Interviewer: A phenylalanine sits in a loop at the heart of this site on the chaperone DnaJ from Bacteroidota. We start from a helical minibinder of 70 residues.

The target sequence, possibly a single domain, is: MVEIDLYTAVLGGEVTIPTLDGSVNLVVKPETQNNTKVRLKGKGFPIYKKEGEFGDLFVTYLVKLPTHLTQREKELFQELKNIKK

The starting binder is: SDEAELDAFFDEFIEKNMADLSEKDKAFAKEQFKEWGAAAKKRGNSVKNFKAFMNVSAEQVREEIIAMLQ

Predicted structure:
Amino acid sequence: MVEIDLYTAVLGGEVTIPTLDGSVNLVVKPETQNNTKVRLKGKGFPIYKKEGEFGDLFVTYLVKLPTHLTQREKELFQELKNIKK
Amino acid sequence: SDEAELDAFFDEFIEKNMADLSEKDKAFAKEQFKEWGAAAKKRGNSVKNFKAFMNVSAEQVREEIIAMLQ
């Protein structure tokens, strides 16, 4: 599970994923849903008893809703809610 | 040291994610984690980033170990 903030999920952006041998930078598409799964070919774990071969890493996004909102942030979310009525 | 830091981390990781395994299977898991840590270090990964990898991949780490125990 990799956490992405709400704004990255909605607007798009990039996320850095730690891997066994370093990190991979992934592009997050705009309007990405929670629990979206991404396959990172060959970035998984060493295949047991097969030297130099690696499996795939499967990444599931966890969209985190913001907390401890300022008054201004609450007003903006309310405006968005009103638009979607 | 890096070795001591990882040793403590692996014990905590096993307690959190693999408490249901036998002591023999936990020992197998810890040896595999040491091998993964050594491979990560050889490829230039930091201890901090390797720990982050283990944590974000915890479910897949568990599945890999269980598959090896078959």

How do they meet?

Designer: That residue is the target's Phe45, and the binder's second and third helices rest against it. They also cover the target's stretch from Pro18 to Gly22, while the third helix reaches a strand at Leu57 and Phe58. All the structures and binding effects here are computed, not measured, and may be mistaken. Each step makes replacements in the binder and is compared with the incumbent, the best design so far.

Interviewer: Is A52I expected to be bad news for binding?

Designer: Yes, the prediction is bad news. Ala52, in the third helix, lies against the target's Pro18, and isoleucine reaches nothing more. Small contacts appear elsewhere, but the binder's Asn49 loses its hydrogen bond to the target's Ser23. The extra bulk may disturb how the helix sits.

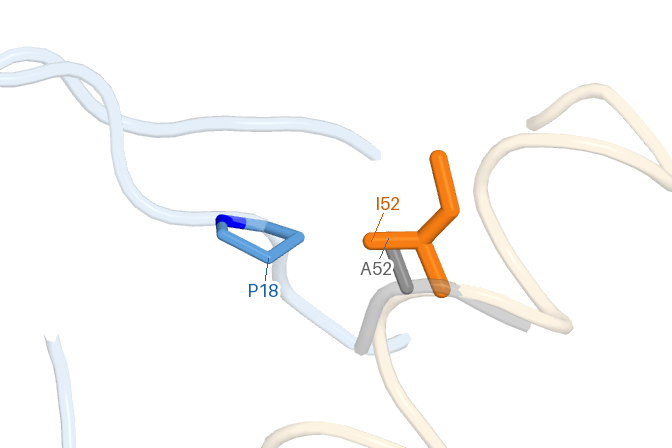
A52I beside the target's Pro18, with the old side chain gray, the new one orange and target residues blue. Throughout, dashed lines are the polar contacts of just the one model drawn; only those that persist from model to model count as bonds in the text.

Interviewer: How would you classify the predicted effect of E64D on affinity: enhancing, neutral or detrimental?

Designer: Detrimental. Glu64, farther along the third helix, leans on the target's Phe45. Aspartate keeps the charge but is a carbon shorter and only grazes the ring. Reach seems to matter, and the contacts gained elsewhere do not compensate.

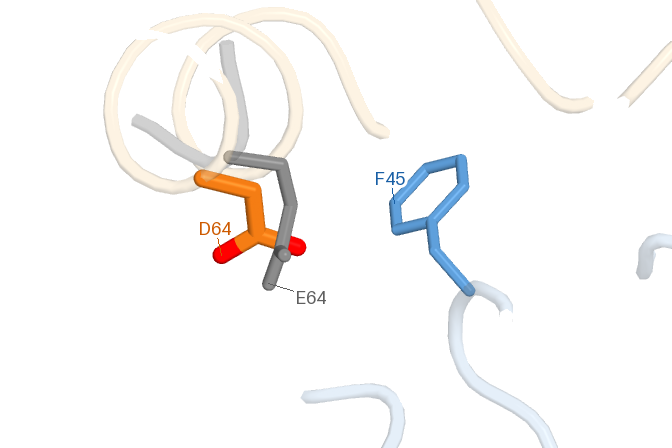
E64D next to the target's Phe45.

Interviewer: Does N49L give the target a stronger predicted partner than the incumbent?

Designer: No, a much weaker one. Asn49, early in the third helix, hydrogen-bonds to the target's Gly22 backbone and to Ser23. Leucine is similar in size, but its side chain can make neither bond, and the binder no longer has a reliable modelled placement.

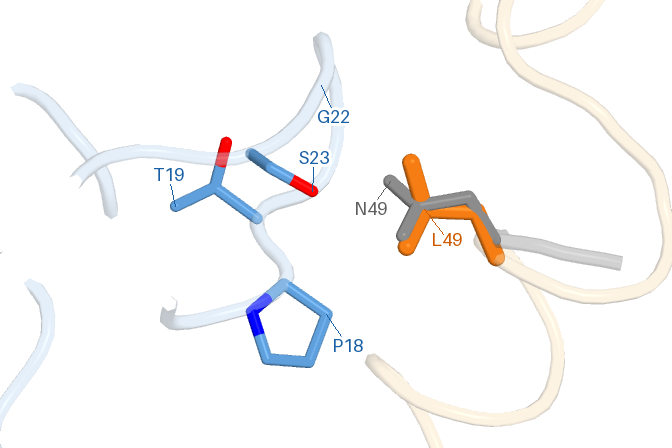
N49L near the target's Pro18, Thr19, Gly22 and Ser23.

Interviewer: What is the expected binding outcome of N49F?

Designer: Probably greatly diminished binding. The ring also gives up the bonds to the target's Gly22 and Ser23, and the placement is again uncertain, so there are no new contacts to trust. This edge of the loop appears to need a polar partner.

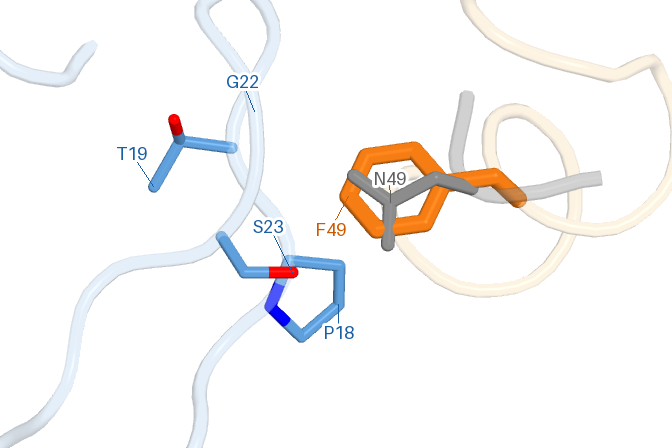
N49F near the target's Pro18, Thr19, Gly22 and Ser23.

Interviewer: Is the R43F variant predicted to bind worse?

Designer: No, better, and it becomes the incumbent. Arg43, in the second helix, lies against the target's Asp21 and Phe54. Phenylalanine keeps both and adds Leu20, so a hydrophobic ring probably suits this patch better than a flexible, charged chain. The gain comes even though the binder's Asn45 lets go of Asp21 and its Asn49 loses the Ser23 bond.

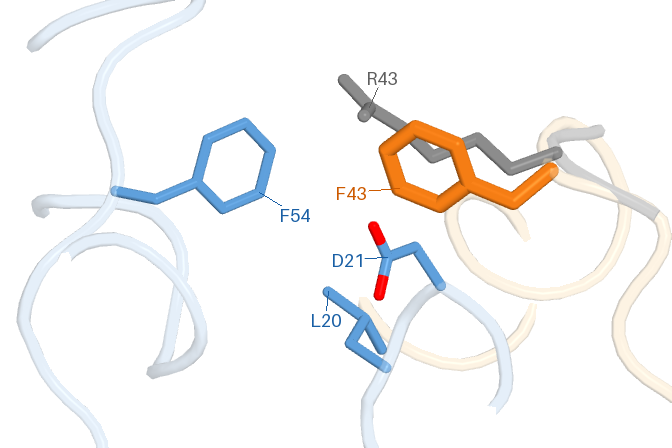
R43F with the target's Leu20, Asp21 and Phe54.

Interviewer: Does A40Y spell bad news for predicted binding?

Designer: Yes, very bad news. Ala40, in the second helix, only brushes the target's Leu20 in the incumbent, and tyrosine gets no closer. The binder's Asn49 even gains a bond to the target's Thr19 backbone, so the contacts do not explain the loss. The ring may simply lack room.

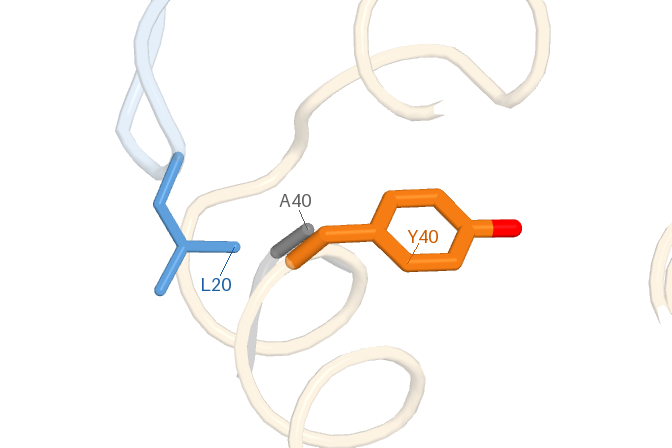
A40Y beside the target's Leu20.

Interviewer: And V61A: enhancing, neutral or detrimental in the prediction?

Designer: Enhancing, so it joins R43F in the incumbent. Alanine keeps the contact that Val61 makes from the third helix to the target's Phe45. Meanwhile the binder's Ser57 comes against Phe45 and its Ala40 settles on Leu20. I infer that the smaller side chain, which also favors a helix, allows a closer fit.

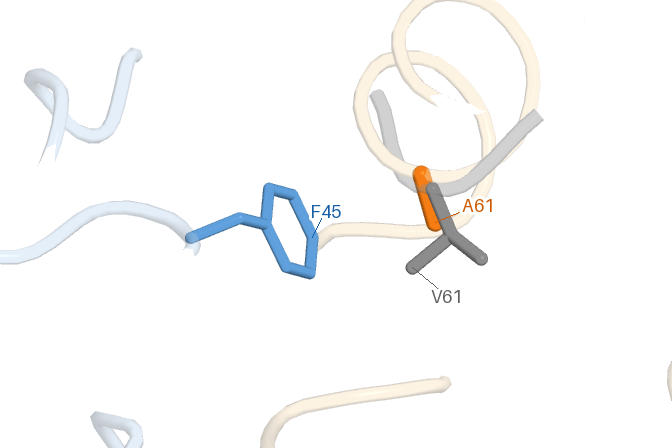
V61A against the target's Phe45.

Interviewer: Is the target expected to find a stronger partner in N49S?

Designer: No, a weaker one. Serine is polar but short: it loses the bond to the target's Gly22 backbone and merely skims Pro18. Taken with leucine and phenylalanine, this suggests the position needs both the polarity and the reach of asparagine.

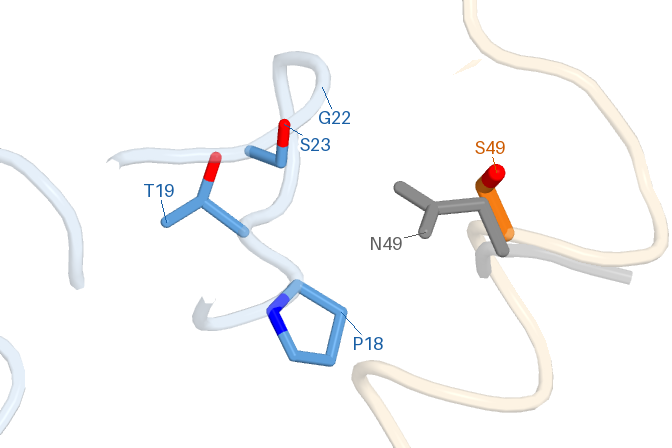
N49S near the target's Pro18, Thr19, Gly22 and Ser23.

Interviewer: What binding outcome is expected from Q32Y, F53L and Q60V together?

Designer: Probably sharply diminished binding, with no dependable placement. The binder's Gln32, in the second helix, hardly meets the target's Tyr48, but the other two are central to the third helix. Phe53 covers the target's Pro18, Thr19, Leu20, Phe45 and Leu57. Gln60 rests on Phe45 and Leu57 and bonds to the backbone of Asp56 and Phe58. Losing the ring and the amide is plausibly costly, though this step cannot divide the blame.

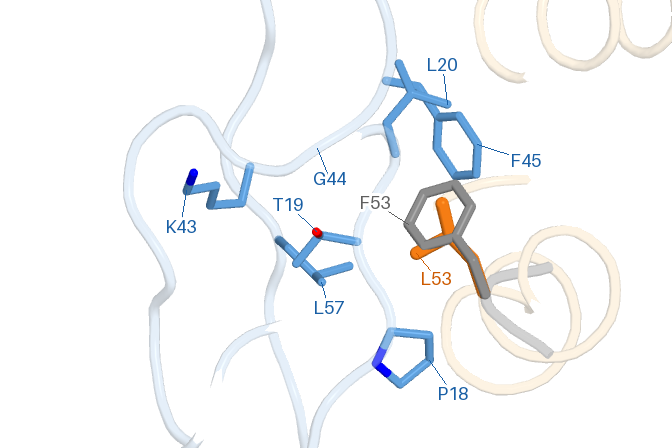
F53L among the target's Pro18, Thr19, Leu20, Phe45 and Leu57.

Interviewer: Is F28D modelled to bind worse?

Designer: No, about equally, and the incumbent stays. Phe28, in the second helix, just grazes the target's Tyr48, and aspartate has no lasting contact. Elsewhere the binder's Asn49 gains Pro18 while its Ala40 loses Leu20. Tolerating so drastic a swap suggests this position contributes little.

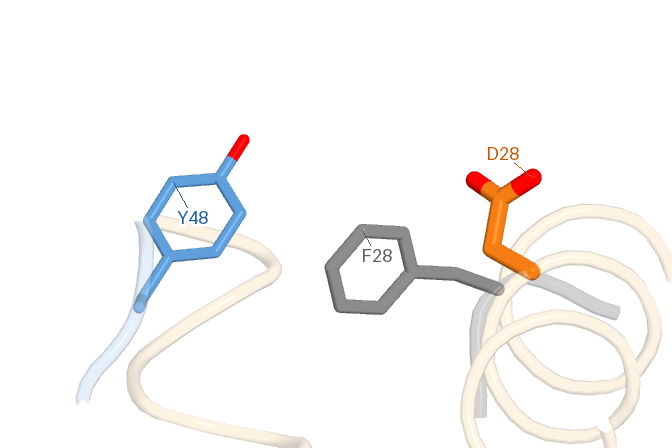
F28D near the target's Tyr48.

Interviewer: Are F43Y, Q60R and E64K together bad news for predicted binding?

Designer: Yes, very bad. The binder's Tyr43 keeps the target's Asp21 and Phe54 but loses Leu20. Its Arg60 lies on Phe45 and Phe58 without glutamine's backbone bonds or its Leu57 contact. Its Lys64 leaves Phe45 for glancing contact with Pro46, Ile47 and Tyr48. Each replacement gives something up, so none can be singled out.

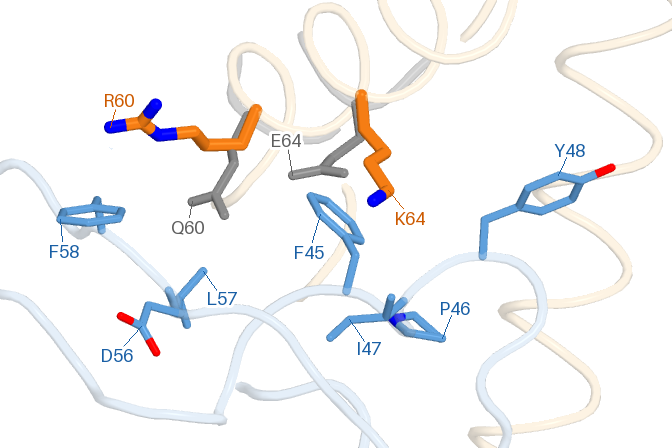
Q60R and E64K near the target's Phe45, Pro46, Tyr48 and Phe58.

Interviewer: How do you classify the predicted effect of A40V?

Designer: Detrimental. Ala40 now rests on the target's Leu20, whereas valine holds no steady contact. The binder's Ala39 picks up Leu20, but its Phe43 loses it. Since tyrosine also fares badly here, the position probably has space only for a small side chain.

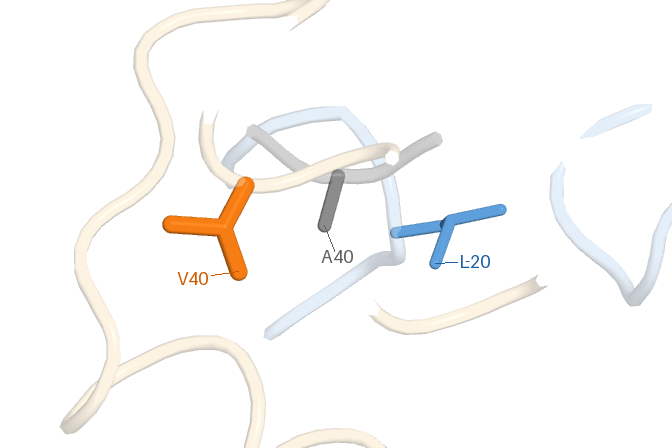
A40V beside the target's Leu20.

Interviewer: Do F28W, F43V and Q60G together make a stronger predicted partner?

Designer: No, a far weaker one. The binder's Trp28 does settle on the target's Tyr48, and its Met54 reaches Phe45. But Val43 keeps only Asp21, dropping Leu20 and Phe54, while Gly60 forfeits the backbone bonds and scarcely meets Phe45. The binder's Glu64 comes off that ring too. The gains apparently cannot offset these combined losses.

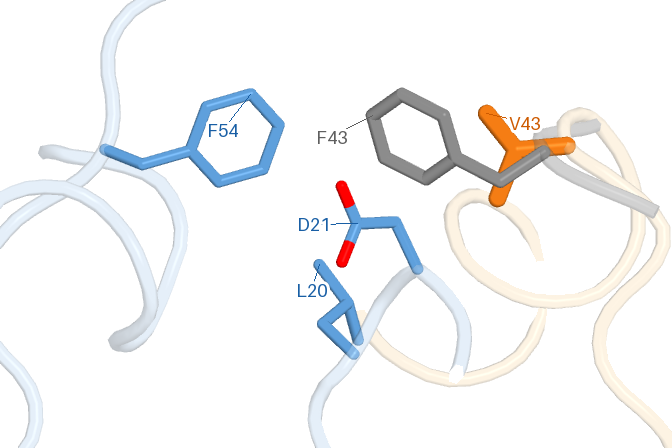
F43V with the target's Leu20, Asp21 and Phe54.

Interviewer: What is the expected outcome of Q60H?

Designer: Probably diminished binding. Histidine preserves the packing on the target's Phe45 and Leu57, but not the bonds to the backbone of Asp56 and Phe58. With this replacement made alone, the likely lesson is that those bonds matter, and that a rigid ring cannot place its polar atoms as glutamine does.

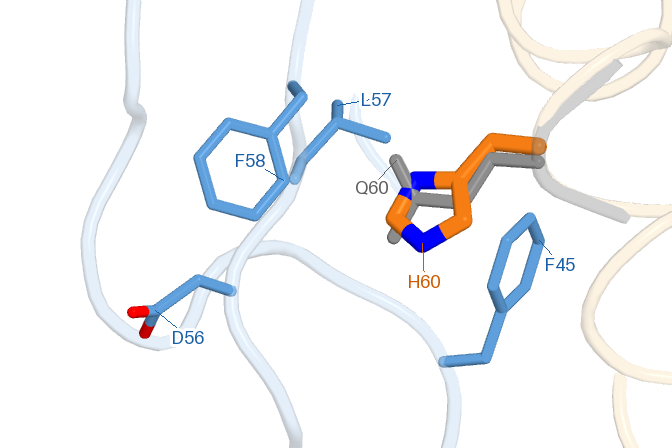
Q60H with the target's Phe45, Asp56, Leu57 and Phe58.

Interviewer: Is the variant with W36F, V56Q and S57F predicted to bind worse?

Designer: No, better, and all three enter the incumbent. Phe36, in the second helix, keeps tryptophan's contacts with the target's Phe45 and Pro46. In the third helix, Gln56 still lies on the target's Val2 and Pro18 and bonds to the Met1 backbone, as Val56 does through its own backbone.

The biggest change is at binder position 57. Serine touches only Phe45, while phenylalanine also reaches the target's Val2, Ile17, Leu57 and Val59. The binder's Gln60 trades its Asp56 bond and Leu57 contact for packing on Phe58. Covering that hydrophobic patch is an appealing explanation, but no variant isolates it.

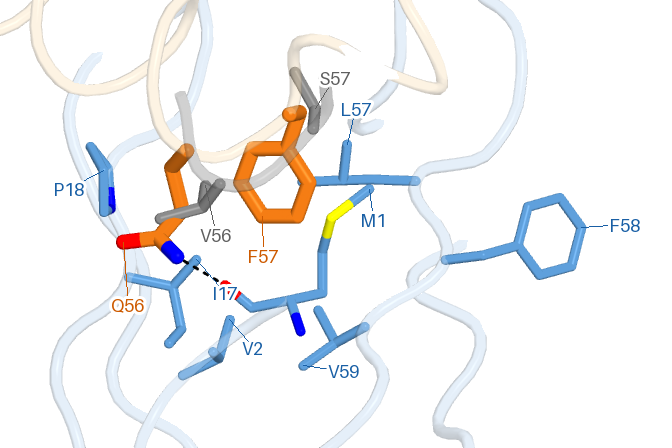
S57F and V56Q with the target's Met1, Val2, Ile17, Pro18, Leu57 and Val59.

Interviewer: Would Q32L, A52H and F53L together be bad news for predicted binding?

Designer: Yes, very bad news. The binder's Leu32 keeps the contact Gln32 now makes with the target's Tyr48, and His52 stays on Pro18. Leu53 retains most of phenylalanine's neighbors but falls short of Leu57. The binder's Gln60 shifts from Phe45 and Phe58 back to Asp56 and Leu57, and its Ala40 loses Leu20. A smaller residue at 53 and a larger one at 52 may both unsettle the helix, but their effects cannot be separated.

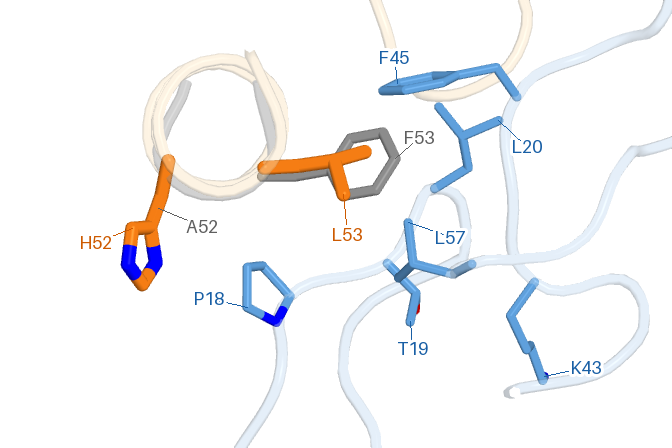
F53L and A52H with the target's Pro18, Thr19, Leu20, Phe45 and Leu57.

Interviewer: Is Q60V alone predicted to be enhancing, neutral or detrimental?

Designer: Strongly detrimental. Valine keeps the target's Phe45 but loses both the packing on Phe58 and the bond to its backbone. The binder's Phe53 also parts from Leu57, and its Gln56 from Val2. Like histidine, valine misses the backbone bonding, and its short, branched shape may suit the helix poorly as well.

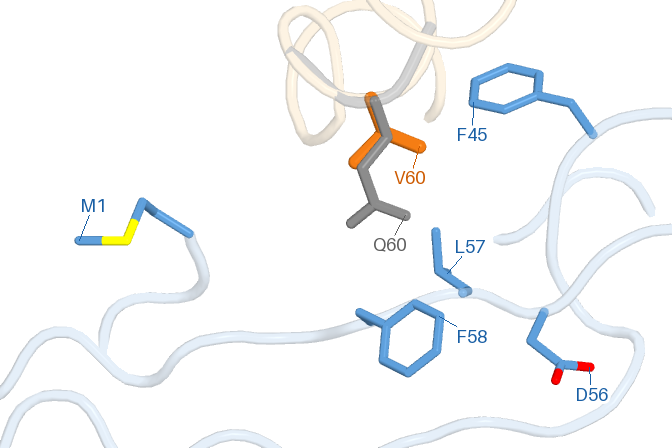
Q60V with the target's Met1, Phe45, Asp56, Leu57 and Phe58.

Interviewer: Which design comes out best overall?

Designer: The one carrying W36F, R43F, V56Q, S57F and V61A. It is predicted to bind far better than the start, with a confidently modelled interface.

Its sequence is: SDEAELDAFFDEFIEKNMADLSEKDKAFAKEQFKEFGAAAKKFGNSVKNFKAFMNQFAEQAREEIIAMLQ

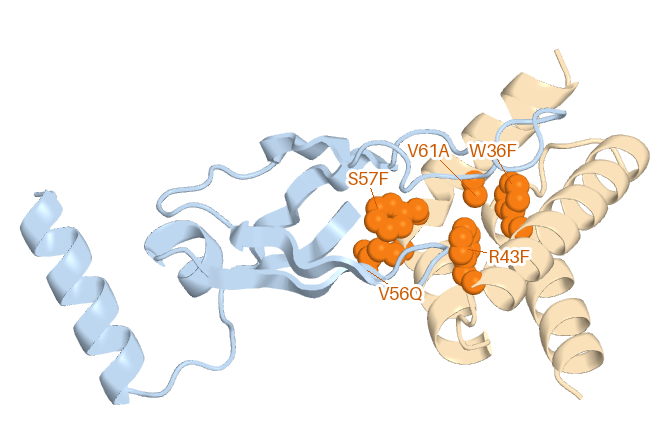
The final complex, with the target pale blue, the binder pale orange and the side chains that differ from the start as orange spheres.

Interviewer: What does this target want from a binder?

Designer: The predictions favor aromatic rings over its hydrophobic patches. Phenylalanine at binder position 43 covers the target's Leu20 and Phe54. Those at 36, 53 and 57 surround the target's Phe45, with 53 extending to Pro18 and Leu20, and 57 to Ile17, Leu57 and Val59, although their evidence comes only from combined replacements. Beside the rings, alanine is favored at binder positions 40, 52 and 61, and glutamate's reach at 64.

They also favor amides that meet the target's backbone: the binder's Asn49 to Gly22 and Gln60 to Phe58, with Asn45 and Gln56 making similar bonds in the model. Binder position 28 seems tolerant. What they argue against is adding bulk at the alanine positions, shortening 64, or giving up the hydrogen bonds at 49 and 60, even for a more hydrophobic side chain.